# Side-chain swaps in a nanobody against a WH1 domain-containing protein

The starting design is a nanobody (VHH) that meets its target, a WH1 domain-containing protein from Euteleostomi, through all three CDR loops. Structures and binding effects alike come from computation, not measurement.

Target: MSGQPPQRRPTNVGSILLTSQENDALYAYLGKKCTTLSSAVVQVYAGDRNSSWKKRCCGVACLVKDISLRSYFIRVYDLKDGKNLFEQEFYNDFAIRFPRSYFLTFAGDASQMGLNFASEEEAKRFREVANDLLVKRQRKTGLMMILLKVQFNSERQNHKKNKRNPEKSHFKHLDF

Starting design: EVQLVESGGGLVQAGGSLRLSCVASGIDLRYHLMAWYRQPPGNERDWVATISVFSTDYADSVKGRFTVSRDNAKNTLYLQMNSLEPEDTATYYCWDQVREIWGQGTLVTVSS

Structure prediction before any mutation:
Amino acid sequence: MSGQPPQRRPTNVGSILLTSQENDALYAYLGKKCTTLSSAVVQVYAGDRNSSWKKRCCGVACLVKDISLRSYFIRVYDLKDGKNLFEQEFYNDFAIRFPRSYFLTFAGDASQMGLNFASEEEAKRFREVANDLLVKRQRKTGLMMILLKVQFNSERQNHKKNKRNPEKSHFKHLDF
Amino acid sequence: EVQLVESGGGLVQAGGSLRLSCVASGIDLRYHLMAWYRQPPGNERDWVATISVFSTDYADSVKGRFTVSRDNAKNTLYLQMNSLEPEDTATYYCWDQVREIWGQGTLVTVSS
């Protein structure tokens, strides 16, 4: 009966929009080597070349610390079966923006991505946790890398003139 | 100033039906975890039903007879109560977990 050392695992942070059973299921879907630092009900959108947003999925976004991969991720889970519907690693120059209090954007691996939050309070917490992680990483990787990435993203965004779509009201009237 | 106001209670014969409403003002309930509770005379509040973005759940005593739902356009939570029994007599309350607020309640009396 050799016990493992007590786990120093940080407490998972669920969503107040979920029941305790739903949050417990979410934590189980993460797996033992992962902790969610902030969780929120979202719709996931992908930007296209025509300055529009296409909805990809709905689920629970988790800001995940993955001990096995030694990295942080945004992962979106389907609560019904635990499928990972969307994943984005915090790559070296990763940055987020909130063009609206309820809408987070970032440059994803294949396209511009948007998360439409059901709760503005949870969006704020998600932003605060994500920004804290990004600040800590800036100290390790140097501010110069971040500034170059910002300039590159500005040039890409100007390419299509596509920032006025999707409309803000679409995101406030989400069907889940 | 956020309020929940229940309505739709009243006197009904056993076997009958009622639909309770809970109208919110000052807050958008669309995505909120919400619940119905009831307080029988002289007793504590008992959980009845819960609705989240993804699911609904019910106390065993009402499963199959009661249905919780919401109408986002009206910012209203509903409890459809069918096959009512005298034991369902209680004041019914809605609860919003996000703001931790109760409504003032609506009385349901089920006569035999």
């Amino acid at each position: 009966m050799s016990g493992q050392p007590p786990q120093r695992r940080p407490t998972n942070v669920g969503s107040i929009l979920l029941t305790s059973q739903e949050n417990d299921a979410l934590y189980a879907y993460l797996g033992k080597k992962c902790t969610t630092l902030s969780s929120a009900v979202v719709q996931v959108y992908a930007g296209d070349r025509n300055s529009s947003w296409k909805k990809r999925c709905c689920g629970v976004a988790c800001l995940v610390k993955d001990i096995s991969l030694r990295s942080y991720f945004i992962r979106v889970y389907d609560l019904k079966d635990g499928k990972n519907l969307f994943e984005q690693e915090f790559y070296n120059d990763f940055a987020i923006r909130f063009p609206r209090s309820y809408f987070l954007t970032f440059a994803g691996d294949a396209s511009q991505m948007g998360l439409n939050f059901a709760s503005e309070e949870e969006a704020k917490r998600f932003r605060e946790v994500a920004n804290d992680l990004l600040v800590k990483r800036q100290r390790k990787t140097g501010l110069m890398m971040i500034l170059l990435k910002v300039q590159f993203n500005s040039e890409r965004q100007n390419h299509k003139k596509n920032k006025r779509n999707p409309e803000k009201s679409h995101f406030k009237h989400l069907d889940f | 100033e956020v309020q929940l106001v229940e309505s739709g209670g009243g006197l009904v014969q056993a076997g009958g039906s009622l639909r309770l409403s809970c109208v919110a003002s000052g807050i958008d309930l669309r995505y909120h975890l919400m619940a119905w509770y009831r307080q029988p005379p002289g007793n504590e509040r008992d959980w009845v039903a819960t609705i989240s973005v993804f699911s609904t759940d019910y106390a065993d005593s009402v499963k199959g007879r009661f249905t919780v739902s919401r109408d986002n356009a009206k910012n209203t939570l509903y409890l459809q109560m069918n096959s009512l029994e005298p034991e369902d007599t209680a004041t019914y309350y809605c609860w919003d977990q996000v703001r931790e607020i109760w409504g003032q309640g609506t009385l349901v009396t089920v006569s035999s």

Numbering is sequential along each chain, with no antibody scheme. In CDR1, R30 hydrogen-bonds to target H173, Y31 lies against target A118, L174 and F176, and L33 rests on target L17 and T19. In CDR2, S52 and S55 hydrogen-bond to the target's helical E22, V53 touches target F176, and F54 nestles among target L18, V41, G59, V60 and L79. In CDR3, Q97 leans on target I16. Every swap below is in the binder.

## Candidate 1: Q97→M

Q97→M is predicted to underperform the starting design by far. Glutamine touches target I16, and methionine might seem a better partner for that hydrophobic residue, yet no reliable binding position emerges. The contacts do not explain the loss.

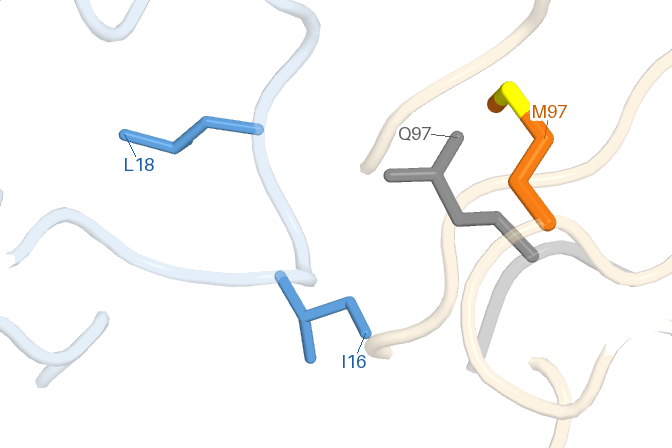
Q97→M is overlaid on the earlier pose near target I16 and L18, with the old side chain gray, the new one orange and target residues blue. Throughout, dashed lines are the polar contacts of just the one model drawn; the description keeps to bonds found in a majority of the models.

## Candidate 2: L33→E

With L33→E, predicted affinity falls sharply. Leucine covers target L17 and T19, whereas the glutamate variant finds no dependable placement. A carboxylate probably costs too much to strip of water against this largely nonpolar patch.

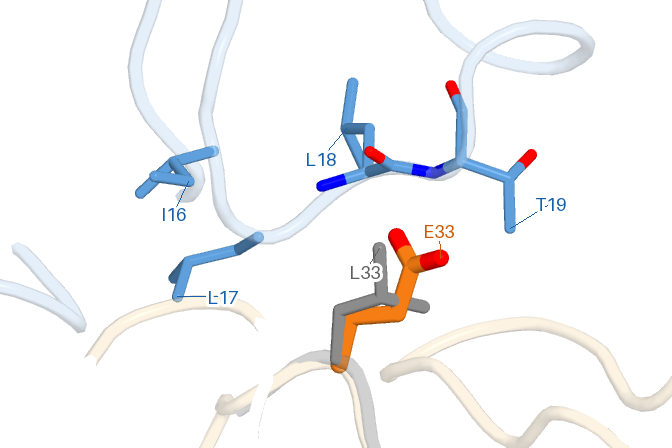
L33→E is overlaid on the earlier pose beside target I16, L17, L18 and T19.

## Candidate 3: Y31→F

The Y31→F variant shows better predicted binding and becomes the running best. The ring still meets target A118, L174 and F176, although the hydrogen bond to the L174 backbone goes and binder R30 lies less snugly against target H173. Perhaps that bond did not repay the cost of partly burying a hydroxyl.

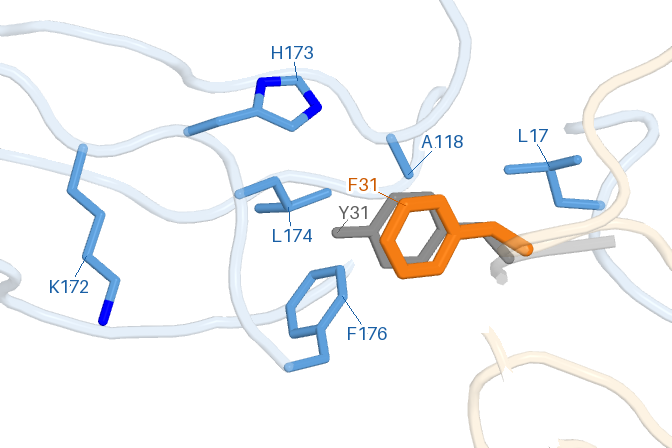
Y31→F is shown with target L17, A118, H173, L174 and F176.

## Candidate 4: L33→G/S55→Y

L33→G/S55→Y ranks far below the running best in the prediction, with no trustworthy pose. Glycine removes the side chain touching target T19, and tyrosine puts a bulky ring where serine bonds to target E22. Either could be responsible.

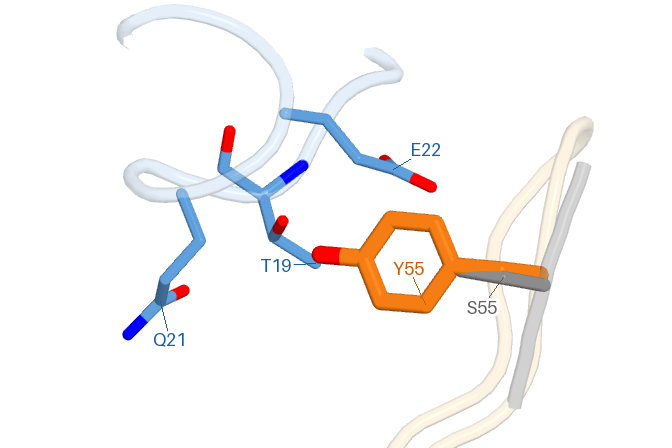
S55→Y is overlaid on the earlier pose near target T19, Q21 and E22.

## Candidate 5: V53→M/F54→I

Putting in V53→M/F54→I lowers expected affinity greatly and leaves the placement uncertain. Valine had touched target F176, and phenylalanine had filled the pocket around target L18, V41 and L79. Both replacements are hydrophobic, so shape may matter, though their effects cannot be separated.

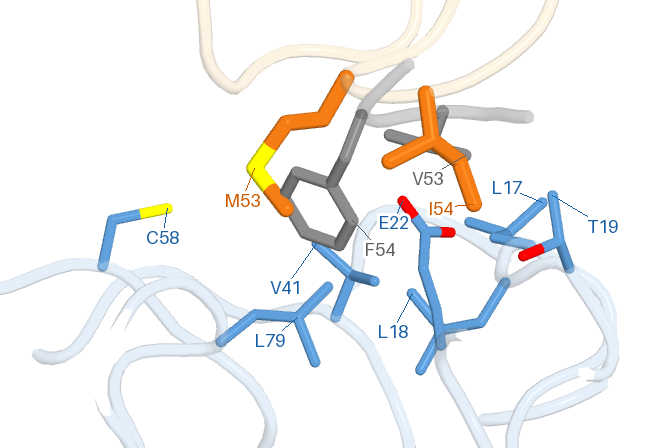
V53→M/F54→I is shown with target L18, V41, L79 and neighbours.

## Candidate 6: F31→N

The F31→N variant shows much poorer predicted binding, without a credible pose. A small amide replaces the ring lying against target A118, L174 and F176. In this sequence, the lost nonpolar contact apparently goes uncompensated.

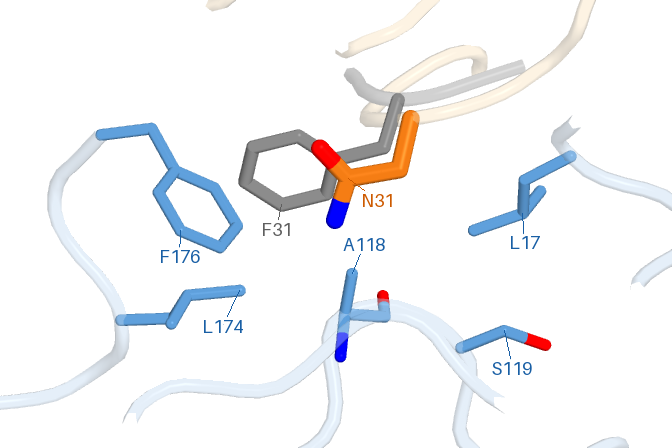
F31→N is overlaid on the earlier pose near target A118, L174 and F176.

## Candidate 7: R30→S

R30→S is predicted to underperform the running best. Arginine reaches target H173 with a hydrogen bond, while serine, probably too short, keeps no lasting contact. A new touch between binder V53 and target V41 does not make up the difference.

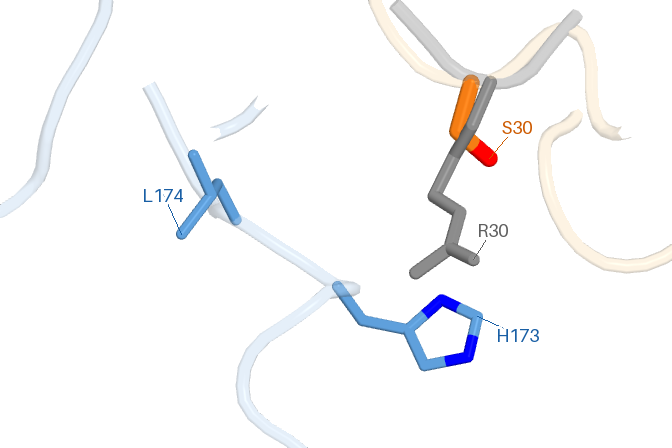
R30→S is shown beside target H173 and L174.

## Candidate 8: S52→G

With S52→G, computed affinity drops steeply. The hydrogen bond to target E22 disappears, and glycine holds no contact in its place. The hydroxyl appears important, though glycine may also loosen the loop.

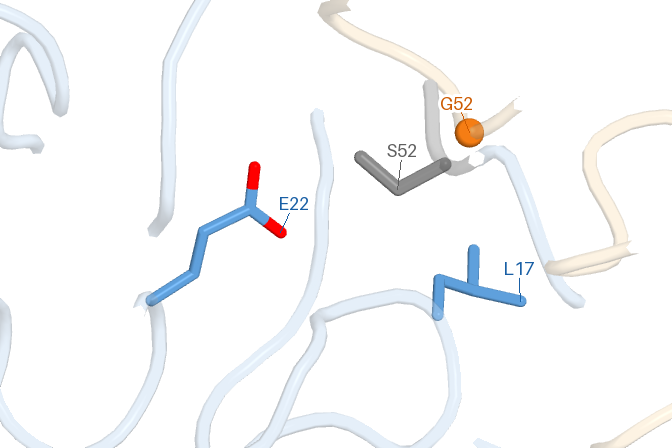
S52→G is shown near target L17 and E22.

## Candidate 9: R30→K/S55→N

The R30→K/S55→N variant shows far weaker modelled binding, and its pose shifts. The hydrogen bonds to target H173 and E22 are both lost. Lysine lands near target K124, where like charges may repel, and asparagine finds no stable partner. Neither swap can be blamed alone.

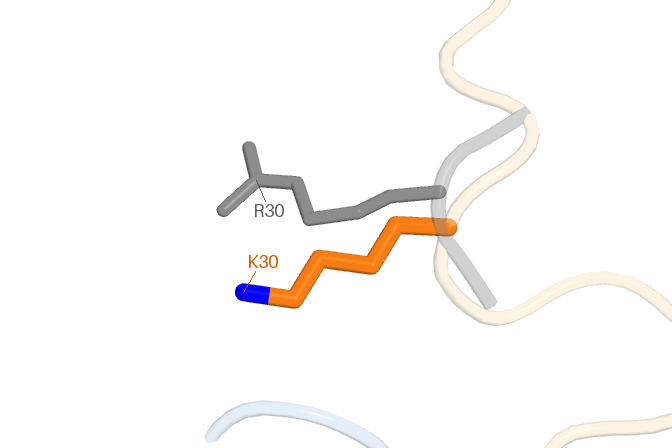
R30→K is shown with the old binder overlaid on the new pose and no target residue close enough to draw.

## Candidate 10: L33→I/S52→I

L33→I/S52→I is predicted to trail the running best by far. The binder docks differently: I33 meets target T11, V13 and L37 instead of T19, and I52 touches target V13. Isoleucine cannot supply serine's bond to target E22, which may help explain the move.

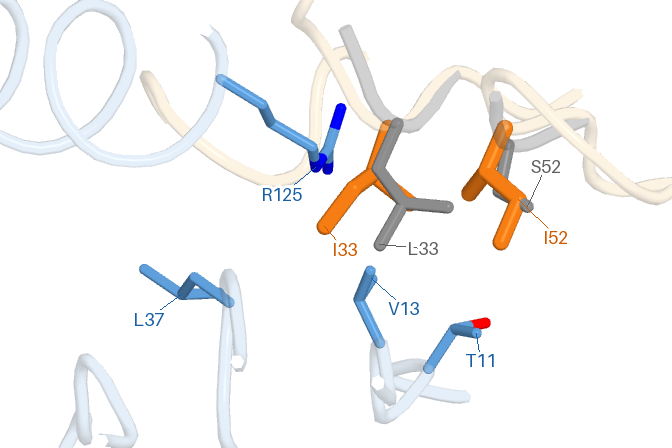
L33→I/S52→I is shown near target T11, V13 and L37, with the old binder overlaid on the new pose.

## Candidate 11: R30→A

With R30→A, expected affinity falls a long way. Alanine gives up the bond to target H173 and only grazes target A118. As with serine, a short side chain seems unable to replace arginine's reach, though the contacts leave the larger loss unexplained.

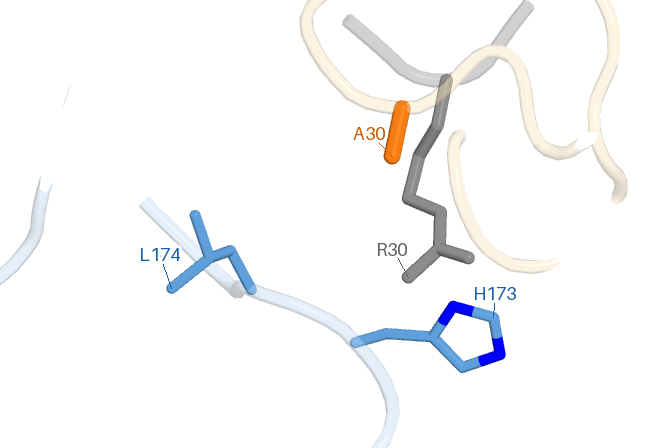
R30→A is shown beside target H173 and L174.

## Candidate 12: L33→D

The L33→D variant shows much worse predicted binding. Leucine's contact with target T19 gives way to an unresolved placement. This echoes glutamate and suggests that the site tolerates acidic side chains poorly at either length.

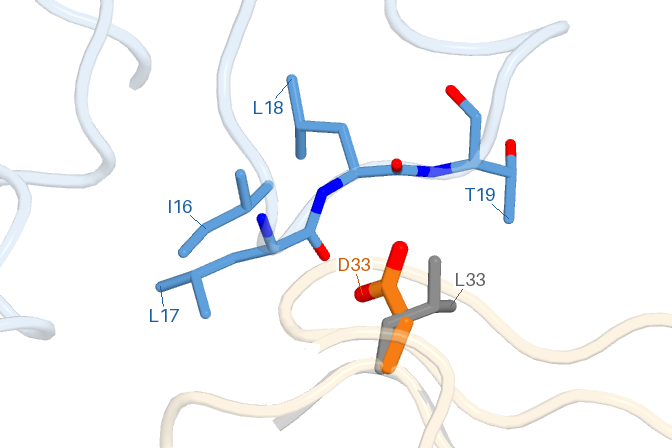
L33→D is overlaid on the earlier pose beside target I16, L17, L18 and T19.

## Candidate 13: S55→L

S55→L stands far behind the running best in the prediction. Leucine still touches target E22 but cannot hydrogen-bond to it. Crowding a carboxylate with hydrocarbon is probably a poor trade for a hydroxyl partner.

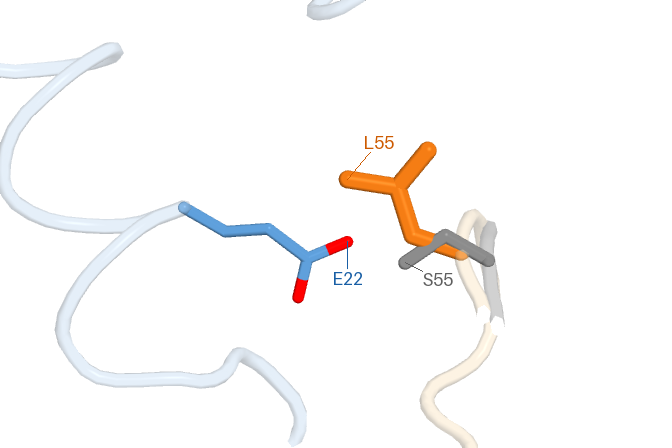
S55→L is shown against target E22.

## Candidate 14: L33→F

When L33→F goes in, predicted affinity roughly holds, and the running best stays. The pose changes, however, with the ring meeting target V41, V42, Q43, C58 and A118 instead of T19. The tie therefore does not show that phenylalanine fits leucine's original site.

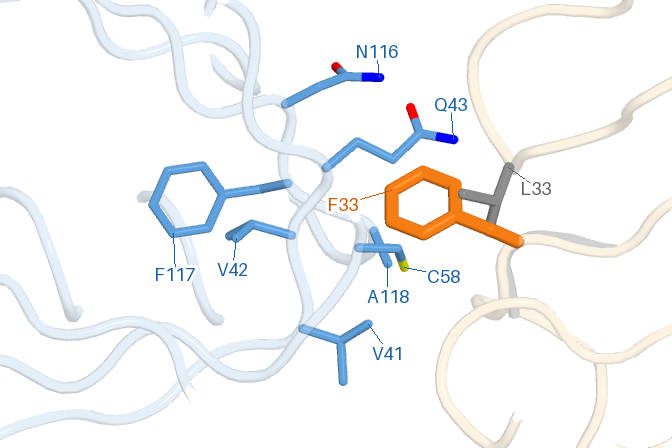
L33→F is shown near target V41, V42, Q43, C58 and A118, with the old binder overlaid on the new pose.

## Candidate 15: L33→Y/S55→A

The L33→Y/S55→A variant shows far poorer computed binding and settles nowhere convincingly. Tyrosine adds bulk where leucine touches target T19, and alanine removes a hydroxyl bonded to target E22. Their separate costs are unknown.

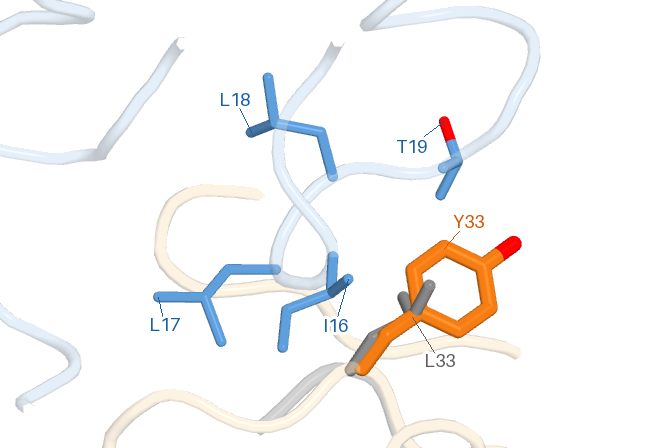
L33→Y is overlaid on the earlier pose beside target I16, L17, L18 and T19.

## Candidate 16: F31→P/S55→T

F31→P/S55→T is predicted to underperform the running best heavily. Threonine keeps the bond to target E22, but proline holds none of the ring's contacts with target A118, L174 and F176. The pose shifts, and binder V53 also leaves F176. Proline is the likelier cause, though neither swap is tried alone.

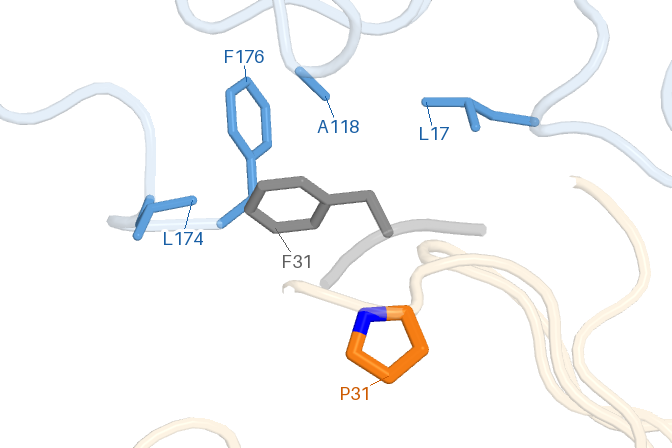
F31→P is shown with target L17, A118, L174 and F176.

## Candidate 17: F31→N/E100→K

With F31→N/E100→K, predicted affinity rises, and the pair carries forward as the running best. Asparagine keeps only target A118 of the ring's partners. Meanwhile, binder R30 settles back against target H173, and framework N72 gains a hydrogen bond to target D175.

F31→N alone fared far worse on the same background, so E100→K makes the difference between those two variants. Yet neither glutamate nor lysine at this CDR3 position keeps a target contact. An indirect effect on charge or loop shape is possible, and E100→K by itself is untested.

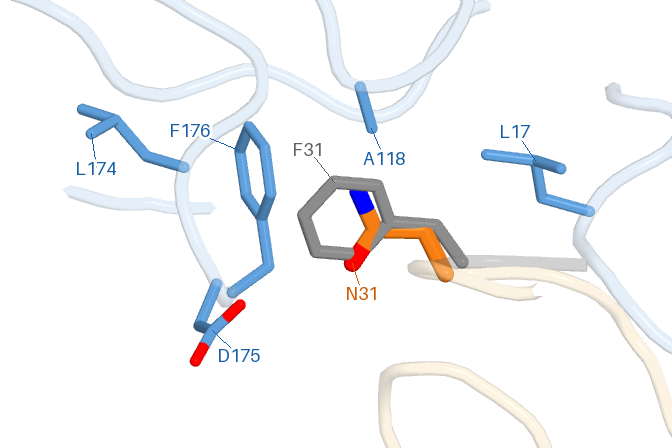
F31→N is shown with target A118, L174, D175 and F176.

## Candidate 18: S52→T/F54→S

The S52→T/F54→S variant shows much weaker predicted binding, with no reliable pose. Threonine retains a hydroxyl that could serve target E22, but serine cannot fill the pocket around target L18, V41 and L79. The missing ring is a plausible cause, though the pairing leaves this open.

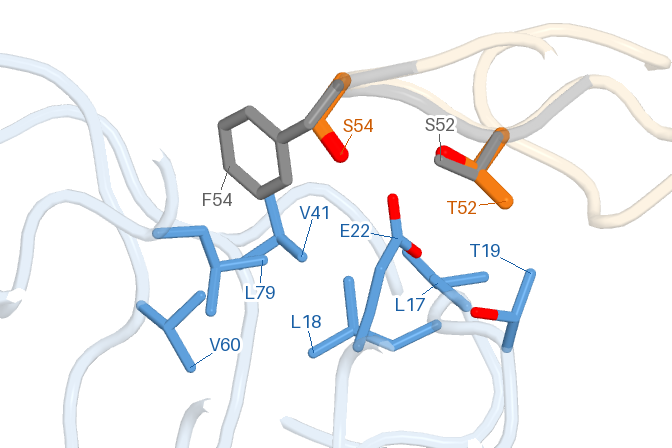
S52→T/F54→S is overlaid on the earlier pose near target L18, E22, V41, V60 and L79.

## The final design and what the target wants

The overall best is candidate 17, which differs from the start by Y31→N/E100→K. It is predicted to bind far better than the starting design, with moderate confidence in the modelled interface.

Final design: EVQLVESGGGLVQAGGSLRLSCVASGIDLRNHLMAWYRQPPGNERDWVATISVFSTDYADSVKGRFTVSRDNAKNTLYLQMNSLEPEDTATYYCWDQVRKIWGQGTLVTVSS

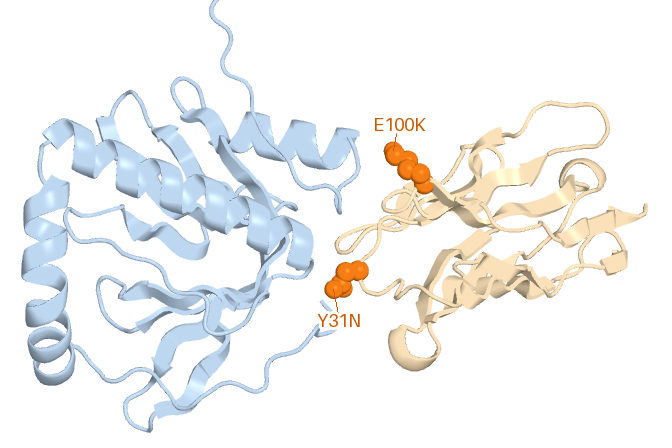
The whole final complex is shown with the target pale blue, the binder pale orange and side chains that differ from the start as orange spheres.

The predictions favor keeping CDR2 intact, with small hydroxyl side chains at binder positions 52 and 55 for target E22. Between them, V53 meets target F176, and the F54 ring fills the hydrophobic pocket of target L18, V41, G59, V60 and L79. Positions 53 and 54 are changed only in paired swaps, so their roles rest mainly on contacts.

In CDR1, the predictions favor long, positively charged R30, which in the final design bonds to the backbone of target H173 and forms a salt bridge with target D175. Framework N72 also bonds to D175. Leucine suits position 33, over target L17 and T19. Position 31 depends on context: phenylalanine beats tyrosine, and asparagine does better still, but only alongside K100. In CDR3, binder V98 now provides the contact with target I16.

The predictions argue against acids at binder position 33, short side chains at 30, loss of the hydroxyl at 52 or 55, and methionine at 97.